Interviewer: The target is a rhodanese-related sulfurtransferase from Pedobacter, possibly just one domain of it. Its sequence is: MEILKWLTDWYKSNCDGDWEHSYGIKINTLDNPGWFVGIDLVDTKKDGKIINIKVDNTDDDWYSIKSEGSVFEGYGDSSKLPLLISKFKEFVESSNVQVLK

The starting design is an 82-residue minibinder: SREAARRRRIRLMRQVVRLADQVDNAELDGETFRRLNDALSEVAEAAITVGYEPETLGMLQHEIDRAQRKALRRHREWLAAQ

Co-folded model of the target and the binder:
């Protein structure tokens, strides 16, 4: 199973005939070079959830992940796209709101 | 050169990330707020000159604006807690 299939399944699970009209996933290259990943959280299970991870080692090894509740935003160097998506998966699969189950 | 411009673009993005992190984590007293806000403004001006494509520049400017708004909000919270 590939991380892209997981992301596809997550996206599909949030398509309810309304959400995908206003929200979605954005993945762009940056010309520095690098990656941007933006994933809307509104009306998903992670709506309102917070993450803040920053790694800043070298020009070729850095990334930043942040959500203040409505959007998961990841930036990283040109090698980081799989890591950014994997961090989103970890964020979605976090059990911090499931501790009572 | 192209390589030098590329490295400046990388370093500005990393600097925005570092400044945003400081906005999130520092005690935003008046001196710290002014320093971070001024540094973010300086990066915003530098970004115009290093040759980002328009969409990348727009995304970077949006992130800088978000960080400056958060810095102001956190400074106001710090003032209210004094």
């Amino acid at each position: 199973m590939e991380i892209l299939k997981w992301l596809t399944d997550w996206y599909k699970s949030n398509c309810d005939g309304d959400w995908e009209h206003s929200y979605g996933i954005k993945i762009n290259t940056l010309d520095n070079p690098g990656w941007f990943v933006g994933i809307d959280l509104v009306d998903t299970k992670k709506d309102g959830k917070i993450i803040n991870i920053k790694v800043d080692n070298t020009d070729d090894d850095w990334y930043s992940i942040k959500s203040e509740g409505s959007v998961f935003e990841g930036y990283g160097d040109s090698s980081k796209l799989p890591l950014l998506i994997s961090k989103f998966k970890e964020f979605v699969e976090s059990s911090n709101v499931q501790v009572l189950k | 050169s192209r390589e030098a411009a590329r490295r400046r673009r990388i370093r500005l993005m990393r600097q925005v990330v570092r400044l945003a992190d400081q906005v999130d984590n520092a005690e935003l007293d008046g001196e710290t707020f002014r320093r971070l806000n001024d540094a973010l403004s300086e990066v915003a001006e530098a970004a115009i000159t290093v040759g980002y494509e328009p969409e990348t520049l727009g995304m970077l400017q949006h992130e800088i604006d978000r960080a400056q708004r958060k810095a102001l909000r956190r400074h106001r919270e710090w003032l209210a807690a004094q």

How does it sit on the target?

Designer: Every structure and outcome here is a computer prediction, with no laboratory measurement behind it. The binder's first helix lays Arg7, Arg11, Arg14 and Arg18 along an acidic stretch around the target's Asp56 and Asp59, while its Met13 and Val17 rest on neighbouring strands. A binder loop meets the target's Asp31, and the third helix covers the target's Leu30 and Phe36.

Interviewer: What happens with Tyr52→Phe and Glu55→Val in the binder?

Designer: The variant ranks about level with the start, which stays the working design. Tyr52, in the loop, only grazes the target's Asp31 and Asn32, and Glu55, in the third helix, hydrogen-bonds to its Asn28. Valine cannot make that bond, but the variant's placement is too uncertain to describe new contacts.

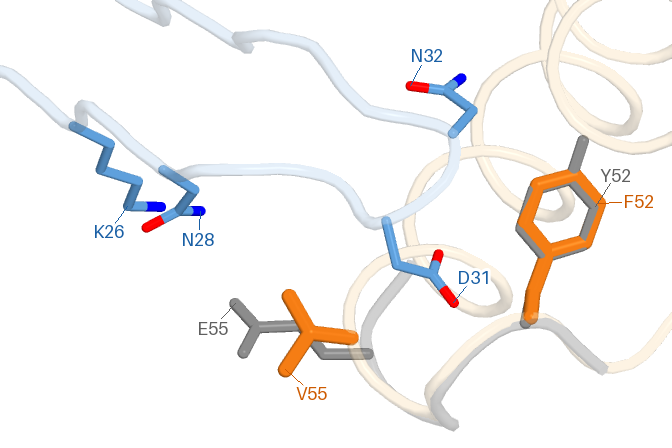
Tyr52→Phe and Glu55→Val near the target's Asn28, Asp31 and Asn32, with old side chains gray, new ones orange and target residues blue. Throughout, dashed lines are the polar contacts of just the one model drawn; a bond that most other predictions lack is treated as absent in the text.

Interviewer: And Arg14→Asp with Gly51→Pro?

Designer: That ranks lower. Arg14 forms salt bridges with the target's Asp56 and Asp59 and lies against its Thr58 and Trp62, whereas the loop residue Gly51 hardly reaches the target's Asp31. No reliable pose emerges. An acid among acids plausibly repels, though proline could also strain the loop.

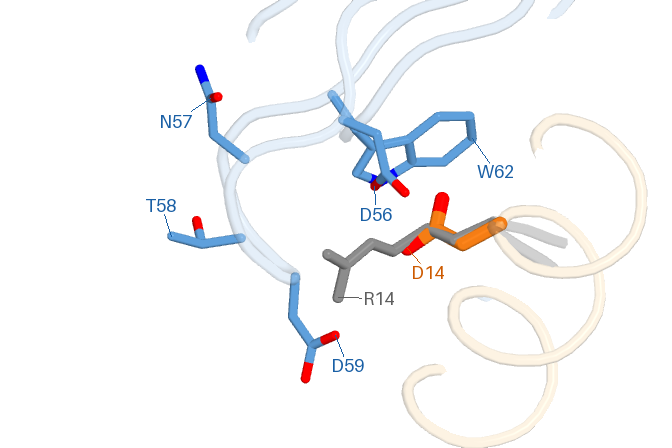
Arg14→Asp, laid onto the earlier design's pose, beside the target's Asp56, Asp59 and Trp62.

Interviewer: What about Arg14→Glu with Met59→Phe?

Designer: This variant is expected to be a weaker binder, and it has no dependable pose. Glutamate is longer than aspartate but reverses the charge just the same. Met59 rests on the target's Leu30 and Phe36, where a rigid ring may fit differently, so either mutation could contribute.

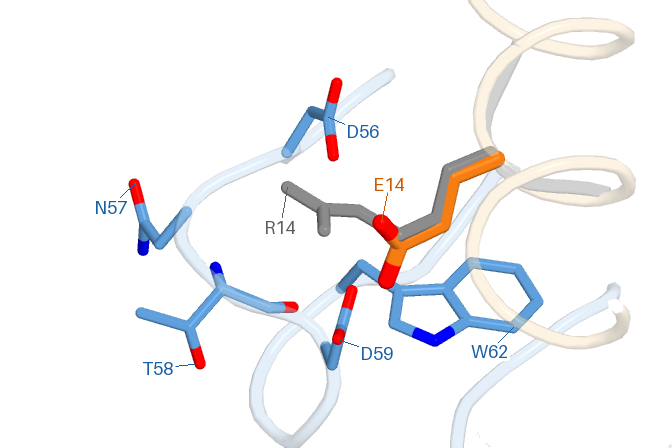
Arg14→Glu, laid onto the earlier design's pose, near the target's Asp56, Asp59 and Trp62.

Interviewer: Glu55→Asp by itself?

Designer: It is predicted to be harmless, with no gain either. The side chain keeps its charge and gets shorter. The model cannot say whether it still reaches the target's Asn28, but glutamate seems dispensable here.

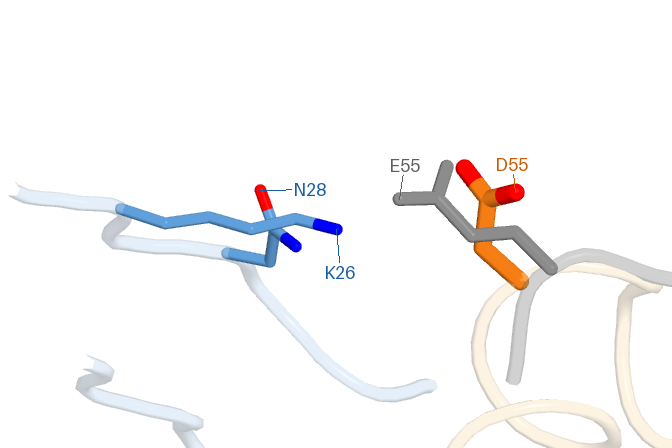
Glu55→Asp beside the target's Lys26 and Asn28.

Interviewer: How do Arg18→His and Met59→Val fare?

Designer: The ranking hardly moves. Mostly neutral histidine would be expected to give up Arg18's salt bridge to the target's Asp56, and valine has less reach toward its Leu30 and Phe36. With the pose unresolved, the contacts don't explain why this is tolerated.

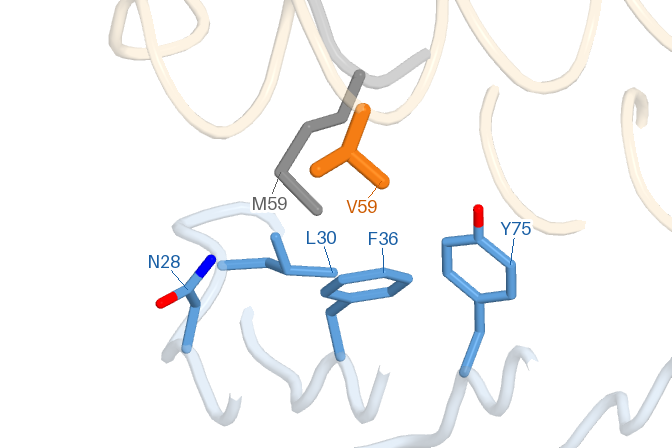
Met59→Val near the target's Leu30, Phe36 and Tyr75.

Interviewer: And Arg18→His paired with Arg7→Gln?

Designer: Together they are predicted to be harmful. Arg7 forms a salt bridge with the target's Asp59, so this variant, whose placement is uncertain, loses positive charge facing both aspartates. Thinning that charge may be the cost, but neither mutation is isolated. The working design is still the start.

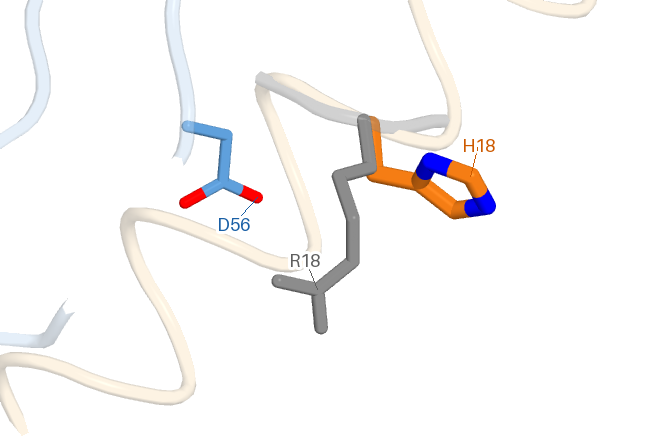
Arg18→His beside the target's Asp56.

Interviewer: What does Met13→Trp do?

Designer: It ranks far higher and becomes the working design. Methionine, in the first helix, touches the target's Trp62 and Tyr75; tryptophan keeps both and reaches Asn32 as well. Its broad, rigid ring probably fills this aromatic patch better. Elsewhere, the binder's Ile10 gains a backbone-to-backbone hydrogen bond with Asn32, its Tyr52 settles against that same residue, and its Met59 reaches Tyr75. The binder's Asp24 loses a salt bridge to the target's Lys66.

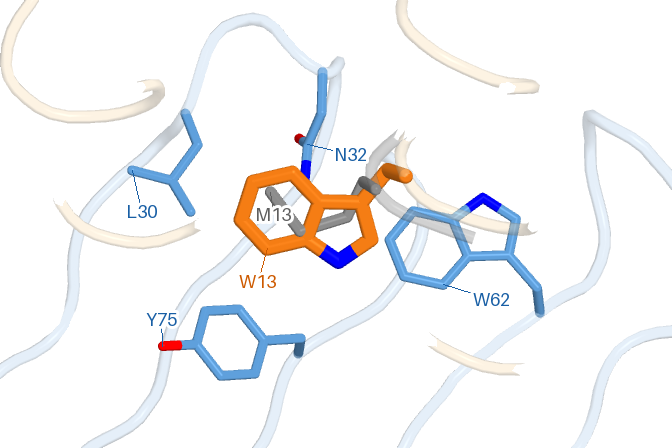
Met13→Trp among the target's Leu30, Asn32, Trp62 and Tyr75.

Interviewer: On that design, what about Arg8→Ala and Met59→His?

Designer: The variant ranks about the same and is not carried forward. Neither side chain at position 8 makes a lasting contact. His59 keeps methionine's packing on the target's Leu30, Phe36 and Tyr75 and adds a hydrogen bond to Tyr75. However, the binder's Glu63 loses its own bond to that tyrosine, so the exchange may even out.

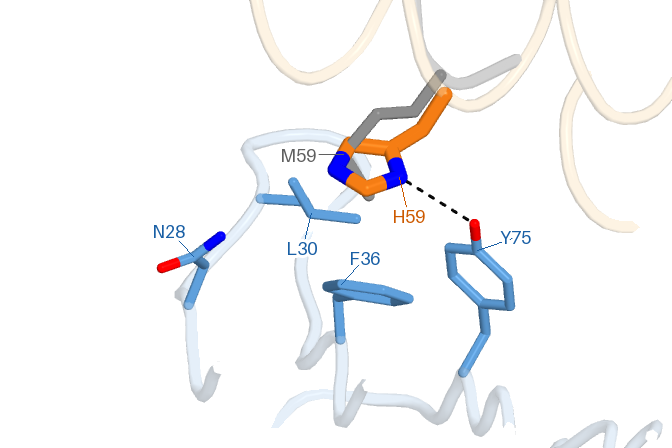
Met59→His against the target's Leu30, Phe36 and Tyr75.

Interviewer: Ile10→Met with Val17→Ser?

Designer: A much weaker binder is expected. Met10 keeps the backbone bond to the target's Asn32 and the packing on Pro33 and Asp59, and even extends to Trp62. Val17 sits against the target's Lys54 and Ser64, which the smaller, polar serine only brushes. That lost packing is a plausible cause, although methionine's flexibility might also cost something.

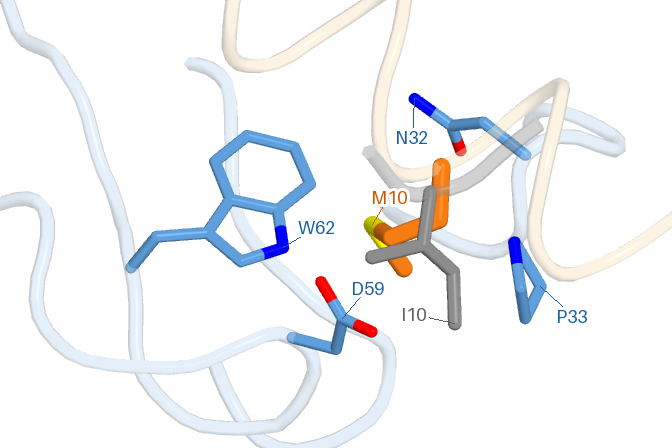
Ile10→Met near the target's Asn32, Pro33, Asp59 and Trp62.

Interviewer: What comes of Tyr52→Gly alone?

Designer: It is predicted to be very harmful. In the working design, Tyr52 lies against the target's Asp31 and Asn32, and with glycine the binder has no clear placement. Removing the ring takes away that surface and probably loosens the binder's loop too.

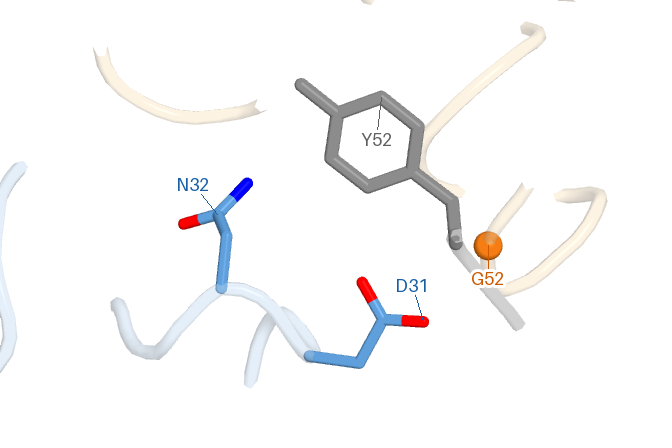
Tyr52→Gly beside the target's Asp31 and Asn32.

Interviewer: And Ile10→Thr with Tyr52→Phe?

Designer: This pair ranks far lower. Thr10 hydrogen-bonds to the backbone of the target's Asn32 and still touches Asp59, but isoleucine's backbone-to-backbone bond and packing on Pro33 are gone. Phe52, lacking the hydroxyl, only skims the target's Asp31 and Asn32. Both loosen the hold on one target loop, so the effects can't be separated.

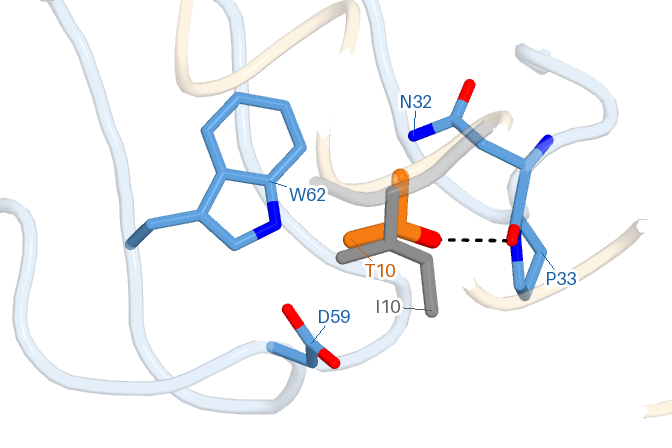
Ile10→Thr near the target's Asn32, Pro33 and Asp59.

Interviewer: What about Arg14→Tyr, also with Tyr52→Phe?

Designer: The expectation is a far weaker binder, with no trustworthy pose. In the working design, Arg14 bonds to the backbone of the target's Thr58 as well as bridging Asp56 and Asp59. Tyrosine has no charge to offer those acids, though Phe52 may share the responsibility.

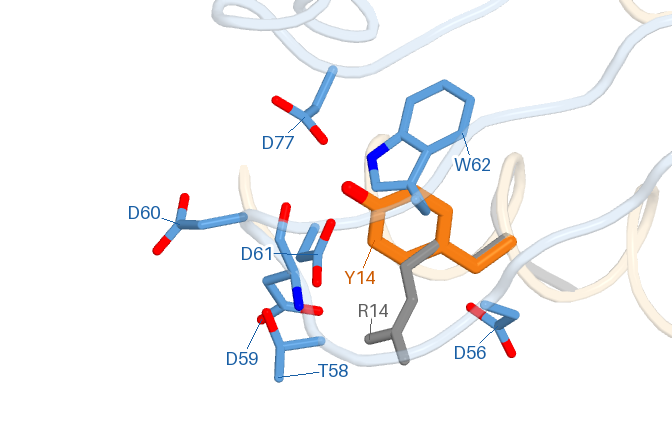
Arg14→Tyr, laid onto the earlier design's pose, near the target's Asp56, Thr58, Asp59 and Trp62.

Interviewer: How does Arg6→Met with Glu53→Ser come out?

Designer: It ranks higher, and both mutations enter the working design. Arg6, in the first helix, has only a glancing contact with the target's Pro33, while methionine packs against it. In the loop, Glu53 holds a negative charge close to the target's Asp31. Serine removes that charge, keeps the backbone hydrogen bond and adds a side-chain bond to Asp31. Either improved match could explain the gain.

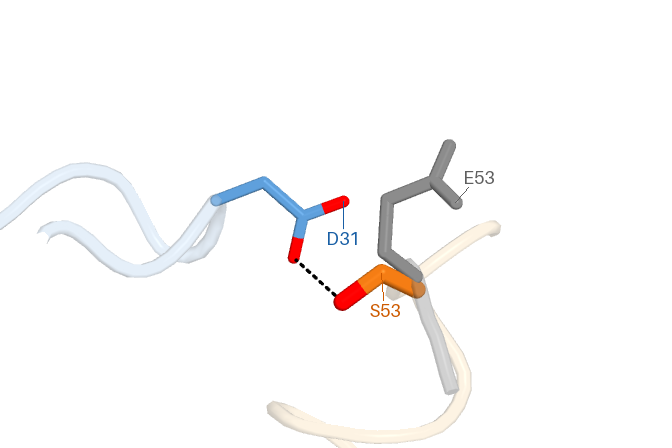
Glu53→Ser beside the target's Asp31.

Interviewer: What happens with Arg14→Lys?

Designer: That is predicted to be strongly harmful. Lysine keeps the salt bridges to the target's Asp56 and Asp59 and still touches Trp62. It loses arginine's hydrogen bonds to the backbone of the target's Asn57 and Thr58, and the binder's Val17, Arg18 and Ala20 lose some packing. Charge alone seems insufficient: arginine's flat guanidinium group can donate hydrogen bonds in more directions.

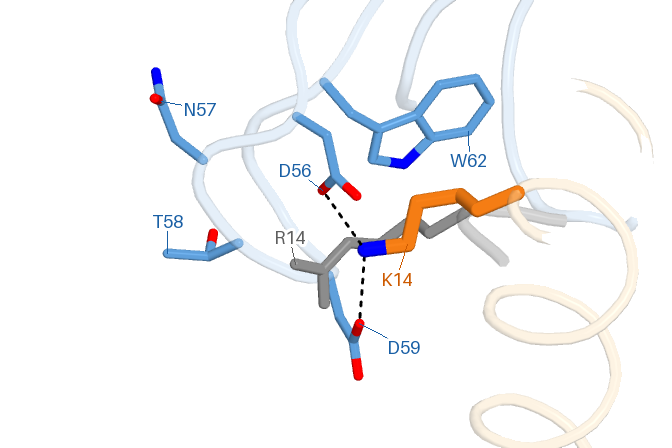
Arg14→Lys among the target's Asp56, Asn57, Thr58, Asp59 and Trp62.

Interviewer: Arg14→Asn together with Asp21→Glu?

Designer: The variant ranks much lower and cannot be placed with confidence. Asparagine can hydrogen-bond but lacks arginine's reach and charge, which fits the lysine result. Asp21, further along the first helix, rests on the target's Lys54, and the effect of lengthening it remains unknown.

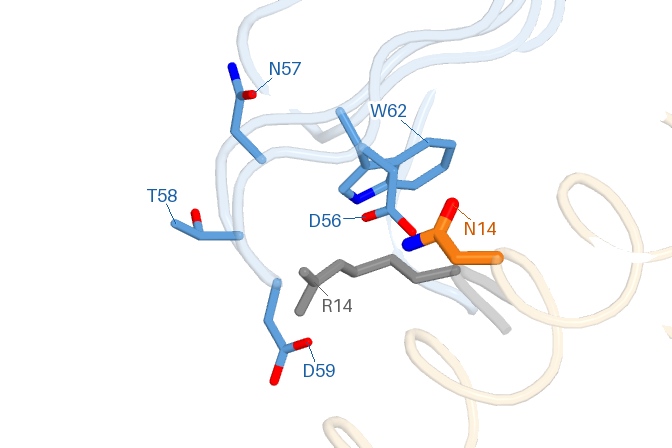
Arg14→Asn near the target's Asp56, Asn57, Thr58 and Asp59.

Interviewer: And Arg14→Phe alone?

Designer: A far weaker binder is predicted, again without a settled pose. A ring could in principle lie against the target's Trp62, but it supplies neither salt bridges nor side-chain hydrogen bonds. Bulk apparently cannot replace arginine's polar contacts.

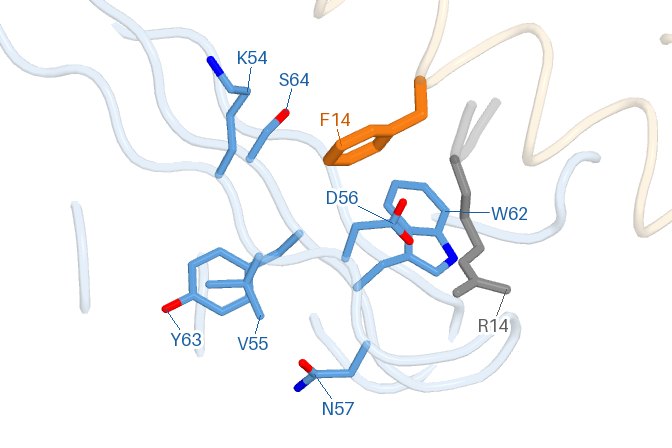
Arg14→Phe near the target's Asp56, Asn57 and Trp62.

Interviewer: What about Ala20→Arg and Asp21→Arg?

Designer: They rank far below the working design. Both original residues touch the target's Lys54. Arg21 still does, but Arg20 loses that contact and comes close to the target's Lys66. This part of the surface is positive, so repulsion is a likely explanation, though neither mutation is tested alone.

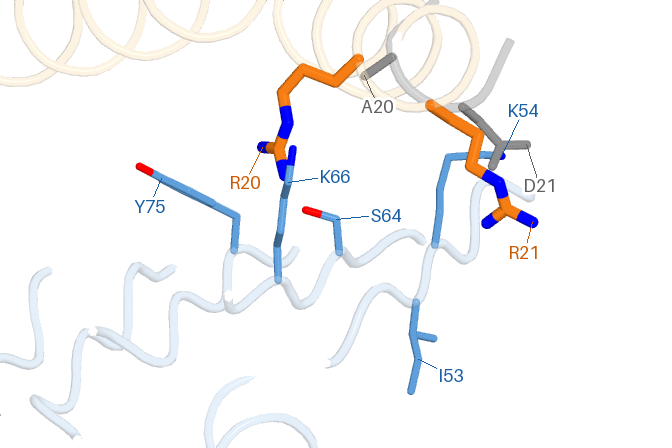
Ala20→Arg and Asp21→Arg near the target's Lys54, Ser64 and Lys66.

Interviewer: And Val17→Ile with Met59→His?

Designer: This variant is expected to be a stronger binder and becomes the working design. Ile17 keeps valine's contacts with the target's Lys54 and Ser64 and, being slightly larger, also reaches Trp62. His59 again preserves the packing and hydrogen-bonds to the target's Tyr75. Its earlier pairing with Arg8→Ala brings no gain, which hints at isoleucine, but the background differs and the credit stays open.

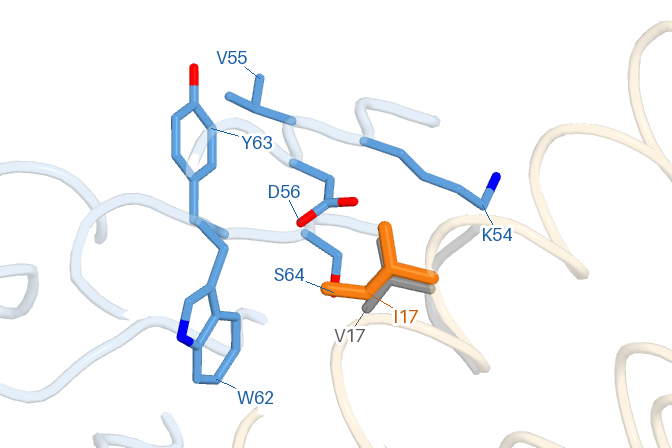
Val17→Ile against the target's Lys54, Trp62 and Ser64.

Interviewer: Which design is best overall?

Designer: That one, carrying Arg6→Met, Met13→Trp, Val17→Ile, Glu53→Ser and Met59→His. It ranks far above the start, and its interface is predicted with confidence. Its sequence is: SREAAMRRRIRLWRQVIRLADQVDNAELDGETFRRLNDALSEVAEAAITVGYSPETLGHLQHEIDRAQRKALRRHREWLAAQ

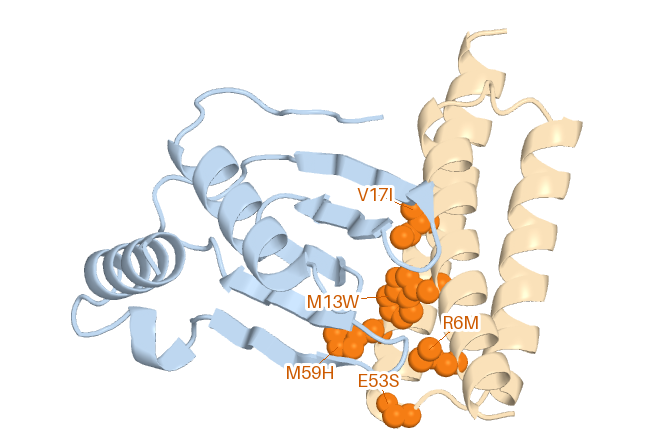
The final complex, with the target pale blue, the binder pale orange and side chains that differ from the start as orange spheres.

Interviewer: So what does this target want from a binder?

Designer: The predictions most clearly favor tryptophan at binder position 13, against the target's Trp62 and Tyr75, and arginine at 14, engaging its Asp56, Asp59 and the backbone between them. Tyrosine at 52, beside the target's Asn32, also has direct support.

From paired mutations, they lean toward isoleucine at 10 and 17, methionine at 6 against the target's Pro33, serine at 53 bonding to its Asp31, and flanking arginines facing the acidic stretch. Position 59 accommodates methionine or histidine over the target's Leu30 and Phe36.

They disfavor every replacement tried for Arg14, even lysine, and glycine at 52. Less certainly, they argue against small polar residues at 10 and 17, an acid next to the target's Asp31, and added positive charge facing its Lys54 and Lys66.